Side-chain swaps in a minibinder against an archaeal NADH:ubiquinone oxidoreductase subunit

The target was an archaeal NADH:ubiquinone oxidoreductase 30kDa subunit domain-containing protein.

Target sequence: MERAPSRIDAVPEERLIRALMNTFPEAITGFTKLRDGFVRAKLDRRELFKVCKFLRDELGFEHFSMISAVEYDDRFEIVYHITSYQNKLLIELITRTPKDDPSVDSVASIWGGANWQERESYDLMGIRFNGHPNLERILLPKDYTFHPLRKDFKG

Starting binder sequence: GVEEAIEALKRVIREEYGVEVTDDQEAYLRRALSFLKENPSERMYEAFGRFARVEFFDDQESRPSVSELIDIVKPYLQ

The two are predicted to dock like this:
């Protein structure tokens, strides 16, 4: 059960959850504490950019750690790890896309460290990042037409 | 080779984390590791590790690091 703790009595992850719930009451569909200082939040892809910007600008999440993705039968899930060293917090954001429109807004304008990993995700999985300044292959030769980490690929 | 790397990773996933690798996931691994073997680079290994980590360990309280996953497979691909 989610709870909105007081600022004085809350551990850092509870304060994080409360701030996100108060600011985005309908955007985030669930929170899980994975361990001390590590919170998972699931959100609609249309809210990704604004939630990320809030994390950086208001909650001290200054470091972009990684992007990964998982392909399911009916969707992709895109997984973000973002760190606040000053608050000793890690957040795992999970958003989903349909298989026939595998795209999310780029967060490279928020964290420069996301730039190359968005390109890697595009390169290997075919996920598009809307608004990315240079979304081109970075790992594989430019003349390749396929995305080898997709499960539906038969090379 | 690739088959040895698959077996090594499947062993860790099953024995240390109690997770069964599905036939679709094994096919994913064979393709991913074959491609990694053909296109080795530090970035490619790191990307493999990031994607494998979330593929197999989504709900685990304790996950292997990206470098631990790389260390499991790299000896068989060189």
């Amino acid at each position: 059960m989610e709870r909105a703790p007081s600022r004085i009595d809350a551990v850092p992850e509870e304060r994080l959850i409360r701030a996100l719930m108060n600011t985005f009451p309908e955007a985030i569909t669930g929170f899980t504490k994975l361990r001390d200082g590590f919170v998972r939040a699931k959100l609609d892809r249309r809210e990704l950019f604004k939630v990320c910007k809030f994390l950086r600008d208001e909650l001290g999440f200054e470091h972009f750690s990684m992007i990964s993705a998982v392909e399911y039968d009916d969707r992709f899930e895109i997984v973000y790890h973002i760190t606040s060293y000053q608050n000793k917090l890690l957040i795992e954001l999970i958003t989903r896309t349909p298989k026939d429109d595998p795209s999310v807004d780029s967060v490279a304008s928020i964290w420069g460290g996301a730039n190359w990993q968005e390109r890697e995700s595009y390169d290997l999985m075919g996920i598009r990042f809307n608004g990315h300044p240079n979304l081109e292959r970075i790992l594989l030769p430019k003349d390749y037409t396929f995305h080898p980490l997709r499960k539906d690929f038969k090379g | 080779g690739v088959e040895e790397a698959i077996e090594a990773l499947k062993r860790v996933i099953r024995e240390e984390y109690g997770v069964e690798v599905t036939d679709d996931q094994e096919a994913y691994l064979r393709r991913a590791l074959s491609f990694l073997k053909e296109n080795p680079s530090e970035r490619m290994y790191e990307a493999f590790g990031r994607f494998a980590r979330v593929e197999f360990f989504d709900d685990q309280e304790s996950r292997p690091s990206v470098s631990e996953l790389i260390d499991i497979v790299k000896p068989y691909l060189q």

All structures and effects on binding were computed predictions, not measurements.

The first mutant, F51M, had a predicted interface likely worse than that of the starting design, which remained the baseline. On binder helix 3, F51 had rested against target S68, A69, S121, M125 and L149. The methionine version could not be placed reliably. This largely nonpolar pocket probably suited a broad, rigid ring better than a flexible chain.

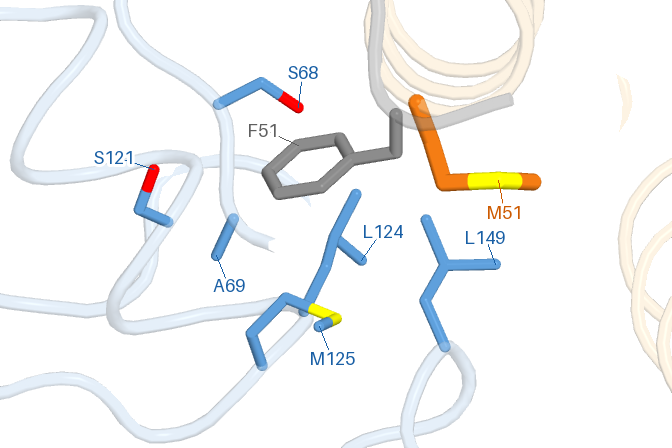
Binder swap F51M, with the old side chain gray, the new one orange, and target S68, A69, S121, L124, M125 and L149 blue. The close-ups each come from a single predicted structure, whose polar contacts are dashed; the text follows the consensus of the predictions, so the two can differ.

The computed effect of Y28E+R50F on binding was strongly unfavorable. Binder Y28, on helix 2, had lain against target L149 and K151. Binder R50, on helix 3, had formed a salt bridge with target E120 and hydrogen bonds to Q117 and the I67 backbone. Phenylalanine could supply none of those side-chain bonds, but no dependable complex emerged, and either swap could have been responsible.

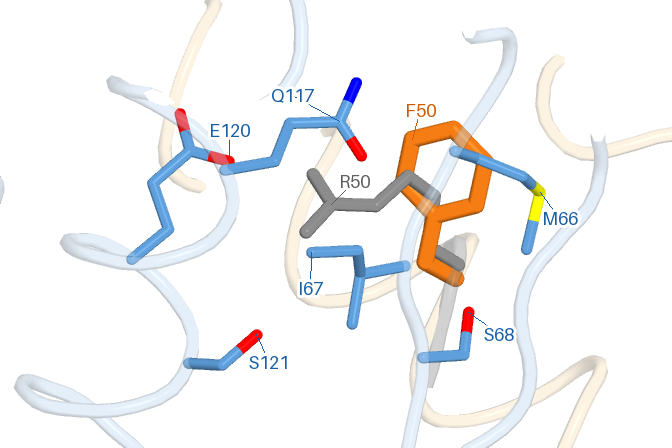
R50F laid onto the baseline pose, among target M66, I67, S68, Q117 and E120.

R31K+R43E produced weaker predicted binding. On binder helix 2, R31 had hydrogen-bonded to the target backbone at R150 and F153, whereas lysine reached K151 and F153. On helix 3, E43 kept the arginine's packing against target W116 and L139. Elsewhere, binder R50 lost its hydrogen bonds to target I67 and Q117, and binder F51 left target S121, suggesting that the cost lay partly in how helix 3 was seated.

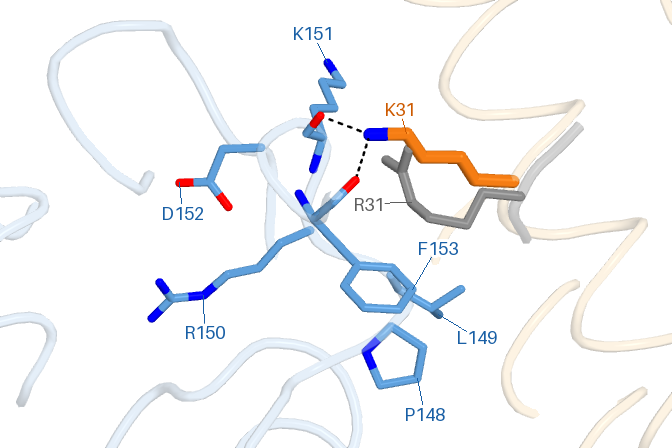
R31K beside the target loop from P148 to F153.

With R31D+A32Y on binder helix 2, expected affinity fell far below the baseline, and the binding arrangement became uncertain. Aspartate was too short, and lacked the donor groups, to replace arginine's hydrogen bonds to the target backbone. Binder A32 had only grazed target L149, so a tyrosine there may also have been too bulky.

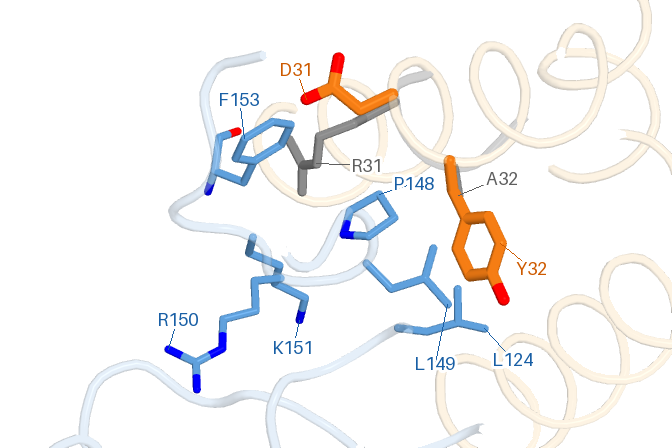
R31D+A32Y superimposed on the baseline pose, near target L124, L149, R150 and F153.

R50E+E55I pushed modelled binding sharply downward. Both helix 3 residues had made salt bridges, binder R50 with target E120 and binder E55 with target K151. No convincing pose was found. In the old arrangement, E50 would have faced another negative charge and I55 would have had no charge to offer, either of which could have contributed.

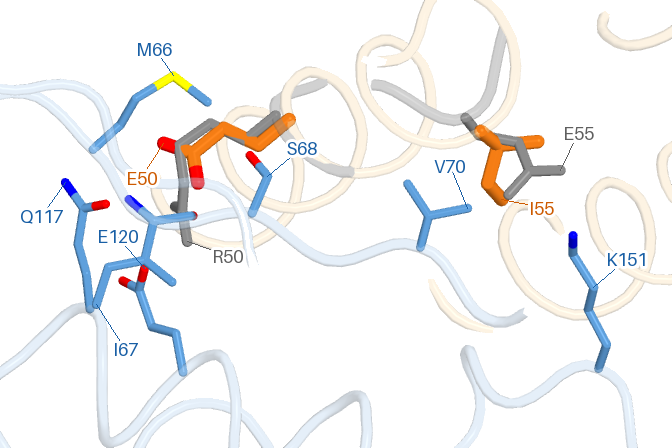
R50E+E55I overlaid on the baseline pose, with target I67, S68, Q117, E120 and K151.

For M44L, the predicted interface was likely poorer than the baseline's. Methionine at this helix 3 position had touched both target L124 and L139, while leucine kept only L124. Since both side chains were hydrophobic, the difference probably came from the reach of the longer, unbranched methionine.

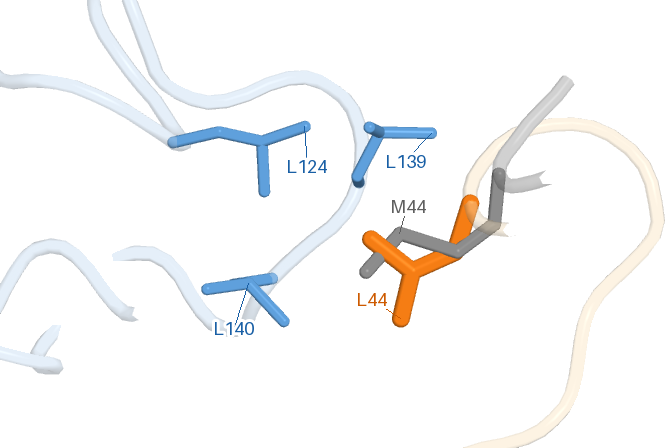
M44L next to target L124, L139 and L140.

M44V+R50W had a very unfavorable computed effect on binding. The mutant had no trustworthy placement, leaving only the old contacts to reason from. Valine shortened the binder side chain that had spanned target L124 and L139, and tryptophan put a large neutral ring where arginine had paired with target E120. Added bulk apparently did not make up for the lost reach and charge.

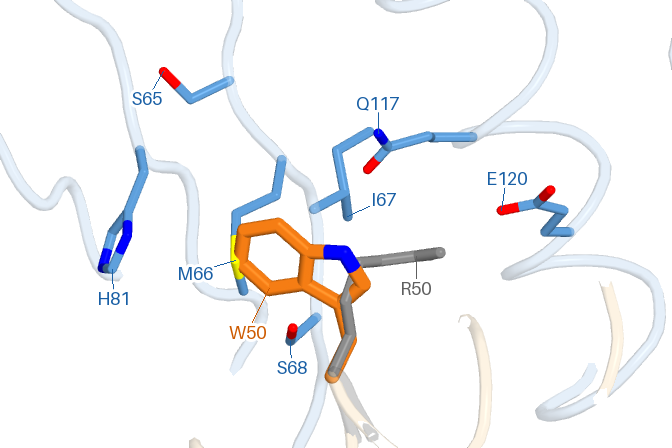
R50W set onto the baseline pose, among target M66, I67, H81, Q117 and E120.

What R63K produced was much weaker predicted binding. In the binder loop after helix 3, R63 had made a salt bridge with target E92 while lying near the like-charged target R40. Lysine preserved the charge, yet the complex could no longer be modelled with confidence. Arginine's length and forked tip may have mattered, though the contacts did not explain so large a drop.

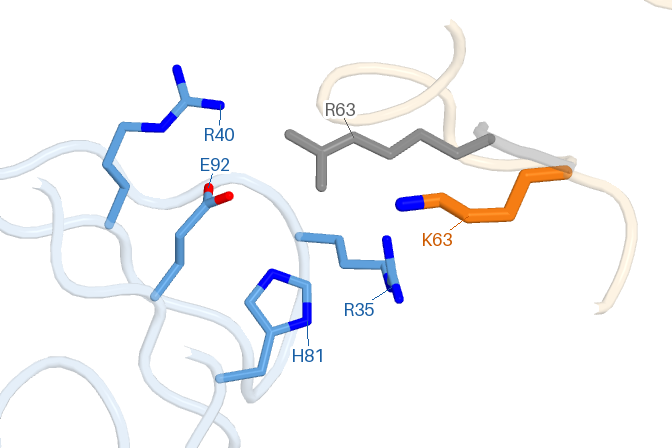
R63K with target R35, R40, H81 and E92.

For the helix 3 mutant R50M+V54Y, expected affinity decreased greatly relative to the baseline. Binder V54 had fitted against target strand residues S68, V70 and V79, where tyrosine may have lacked room. Methionine at binder position 50 also removed the charge and side-chain hydrogen bonds. The resulting pose was unreliable, and the two effects could not be separated.

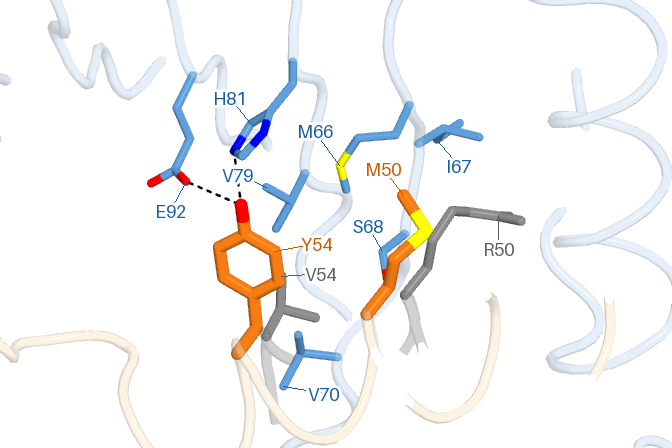
R50M+V54Y near target M66, I67, S68, V70, V79 and H81.

Y28E+R50L drove predicted binding steeply down and left the binder without a well-defined position. Leucine could not pair with target E120, and glutamate removed the binder ring that had covered target L149. The result echoed Y28E+R50F, but because both mutants shared Y28E, neither isolated the role of binder R50.

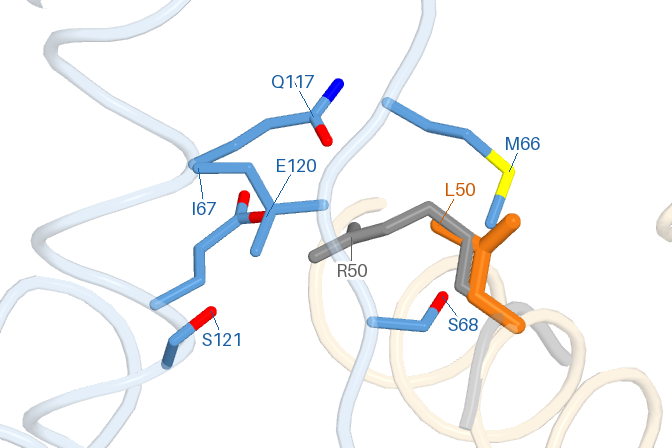
R50L mapped onto the baseline pose, beside target M66, I67, S68, Q117 and E120.

The modelled interface of R31W+A32Y was likely far worse than that of the baseline. No credible complex was obtained. Two large neighboring rings on binder helix 2 may have crowded the target loop around L149, and the arginine that had bonded to that loop's backbone was gone. The starting design was still the baseline.

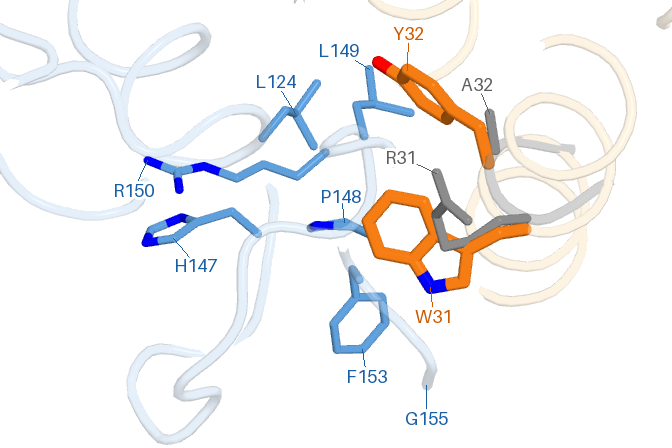
R31W+A32Y laid over the baseline pose, with target P148, L149, R150 and F153.

The computed effect of F35V+N39Y on binding was favorable. On binder helix 2, F35 had contacted target L140, F146 and P148, and valine retained only P148. In the following binder loop, N39 had touched just target L140, whereas tyrosine covered L140, P141 and Y144. Binder R43 and M44 gained packing on target I138 and L140, respectively, although binder R31 stopped packing against target K151. The new ring probably suited this nonpolar stretch of loop, perhaps with valine making room for it. Both swaps entered the baseline together.

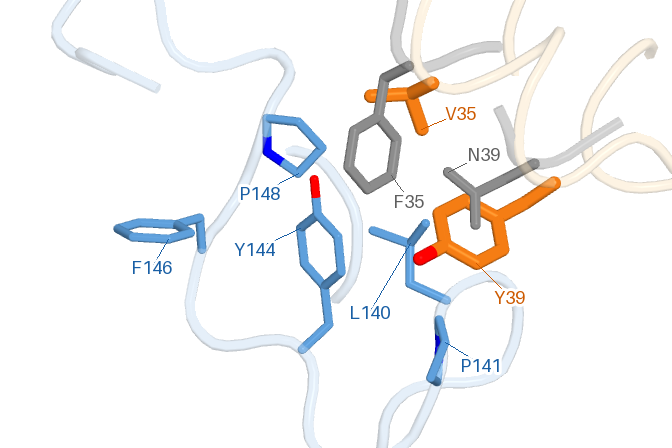
F35V+N39Y against target L140, P141, Y144, F146 and P148.

Y39M+M44R gave far weaker predicted binding than the new baseline. Binder M39 touched target L139 in place of the tyrosine's L140, P141 and Y144. Binder R44 only brushed target L139, where methionine had packed against L124, L139 and L140, and binder R43 lost target I138. Removing the ring and bringing a charge to a leucine-rich surface probably undid much of the hydrophobic contact here.

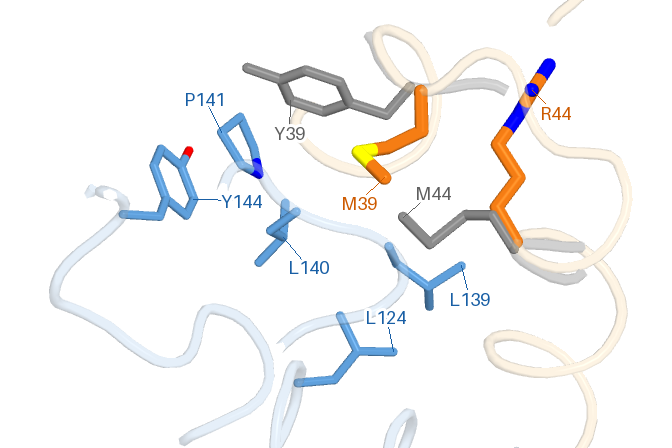
Y39M+M44R near target L124, L139, L140, P141 and Y144.

With R53N on binder helix 3, expected affinity roughly matched the baseline. Arginine had made only glancing contact with target H81, and asparagine was similarly marginal against target M66. Binder R43 lost its packing on target I138 at no evident cost. Neither side chain at position 53 seemed to contribute much, and the swap was not kept.

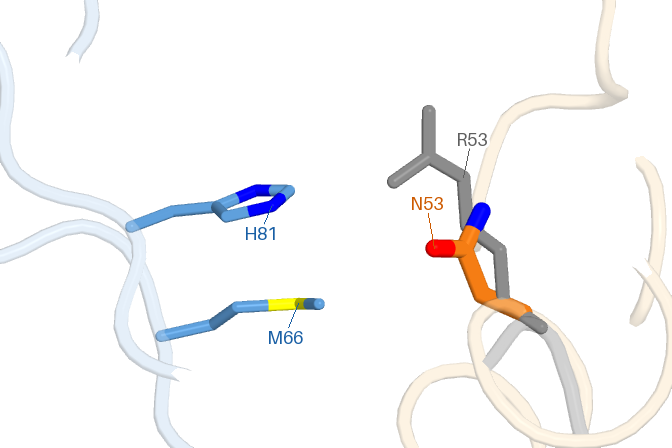
R53N beside target M66 and H81.

Y28F pushed modelled binding upward. Without its hydroxyl, the binder ring stayed on target L149 but left K151. Binder R31 gained a hydrogen bond to the target L149 backbone, and binder D24 replaced E55 as the salt-bridge partner of target K151, while also nearing the like-charged target D73. Binder D59 lost its salt bridge to target R40. A purely nonpolar ring may have let helix 2 settle better, though these mixed changes gave no single explanation. F28 was carried forward.

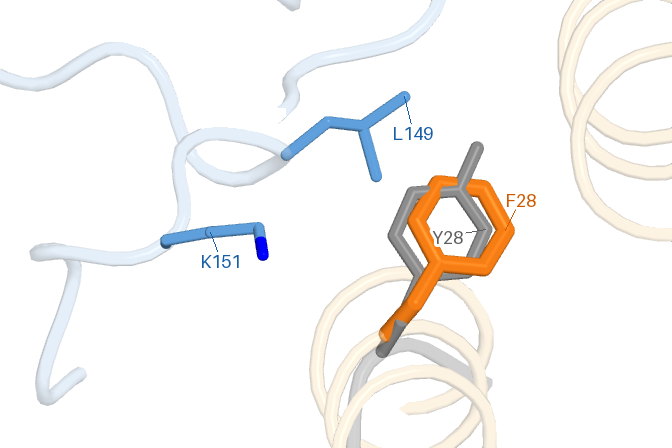
Y28F with target L149 and K151.

For R31E+Y39S, the predicted interface was likely much worse than the updated baseline's, and no reliable pose emerged. Glutamate could not donate the hydrogen bonds that binder R31 had made to the backbone of target L149 and R150. Serine was too small to cover target L140, P141 and Y144. The pair probably loosened two attachment points at once.

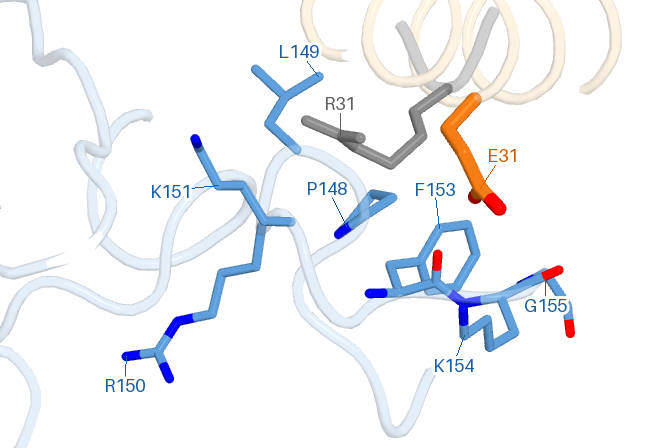
R31E placed on the baseline pose, near target L149, R150, K151 and F153.

M44V+D59E was computed to affect binding unfavorably. Binder V44 kept target L139 but lost L124 and L140, consistent with the need for reach suggested by M44L. In the binder loop, D59 had packed against target F38 and hydrogen-bonded to H81 and, through its own backbone, R35. Glutamate merely skimmed target R40. Contacts thinned at both sites, so either swap could have mattered.

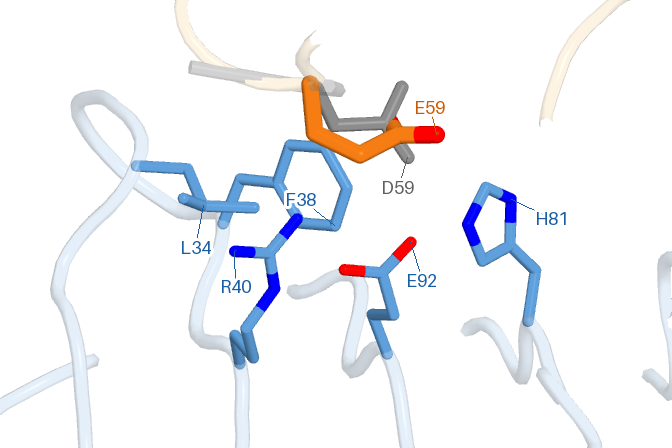
D59E among target L34, F38, R40, H81 and E92.

R31K+F51Y resulted in weaker predicted binding. Binder K31 still bonded to the target backbone, at R150 and F153, but lacked arginine's packing. Binder Y51 gained a hydrogen bond to target S121 and lost contact with L124, while the backbone of binder R50 lost its bond to target S68. Salt bridges returned at binder E55 and D59 as the one at D24 disappeared. The hydroxyl may have disturbed a close-fitting pocket, but its effect could not be told apart from that of R31K.

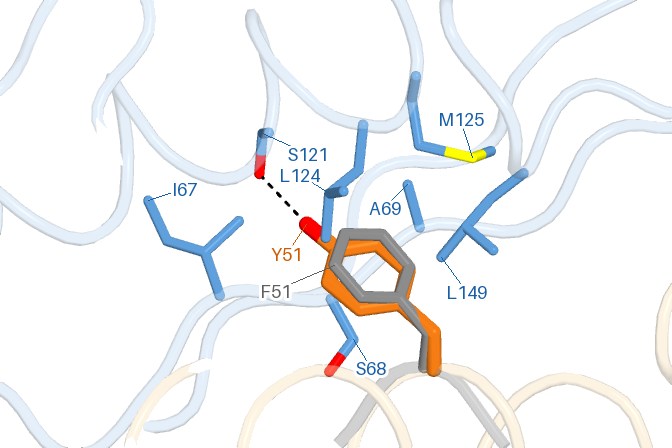
F51Y surrounded by target S68, A69, S121, L124, M125 and L149.

With R53L+D58L, expected affinity increased relative to the baseline. On binder helix 3, L53 packed against target M66, where arginine had scarcely reached target H81. In the binder loop, L58 gave up aspartate's salt bridge to target R40, made a backbone hydrogen bond to that residue, and lay against target V79 and I94. Binder D59 regained its salt bridge with target R40, and binder F51 and R63 added a backbone bond to target S68 and packing on target F38, respectively. Binder D24 and R43 lost some contacts. Covering the nonpolar face of the target strands probably outweighed those losses, and both swaps were kept.

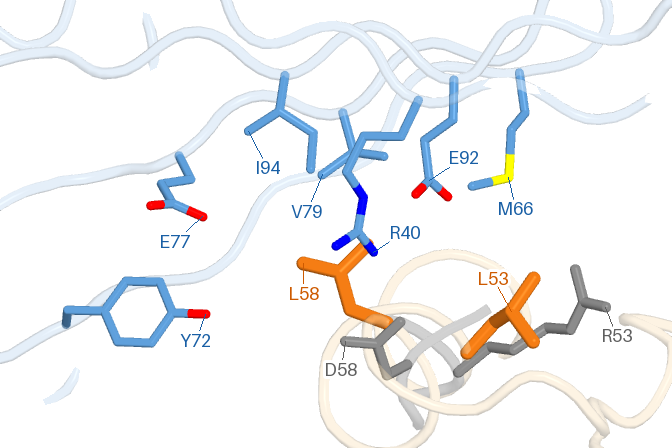
R53L+D58L against target R40, M66, V79 and I94.

The best design overall was Y28F+F35V+N39Y+R53L+D58L. It had a confidently modelled interface and was predicted to bind far better than the start.

Final binder sequence: GVEEAIEALKRVIREEYGVEVTDDQEAFLRRALSVLKEYPSERMYEAFGRFALVEFFLDQESRPSVSELIDIVKPYLQ

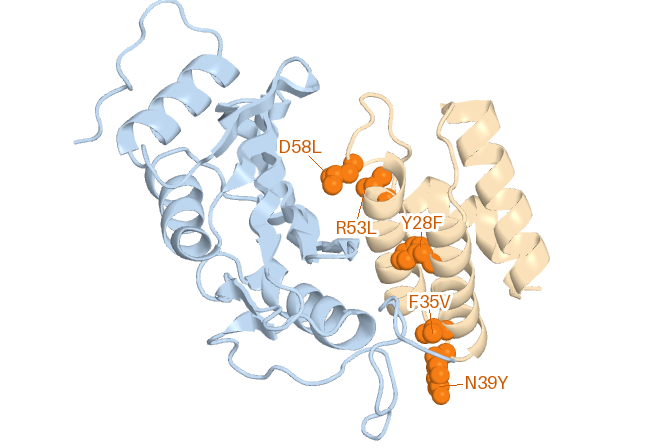
The whole final complex, with the target pale blue, the binder pale orange, and side chains that differ from the start as orange spheres.

Taken together, the predictions favored a binder with broad nonpolar packing and a few well-placed arginines. On binder helix 3, that meant phenylalanine at 51 in the pocket around target M125 and L149, a long methionine at 44 across target L124, L139 and L140, and arginine at 50 facing target E120 and Q117. A compact valine at binder position 54 suited target V70 and V79, although positions 50 and 54 were only changed in double mutants.

Along the target loops, the predictions favored binder F28 on target L149, binder R31 donating hydrogen bonds to the backbone, and the binder pair V35 and Y39 covering target P148, L140, P141 and Y144. Over the strands, they favored binder L53 and L58 together on target M66, V79 and I94, with binder R63 paired to target E92.

The changes to avoid, as judged mostly from paired swaps, were acidic or hydrophobic replacements for binder R31 and R50, shorter or charged residues at 44, loss of the ring at 28, 39 or 51, and bulky rings at 32 or 54. Even the conservative M44L and R63K lowered predicted binding, so this target appeared to need a particular side-chain shape as well as matching charge or hydrophobicity.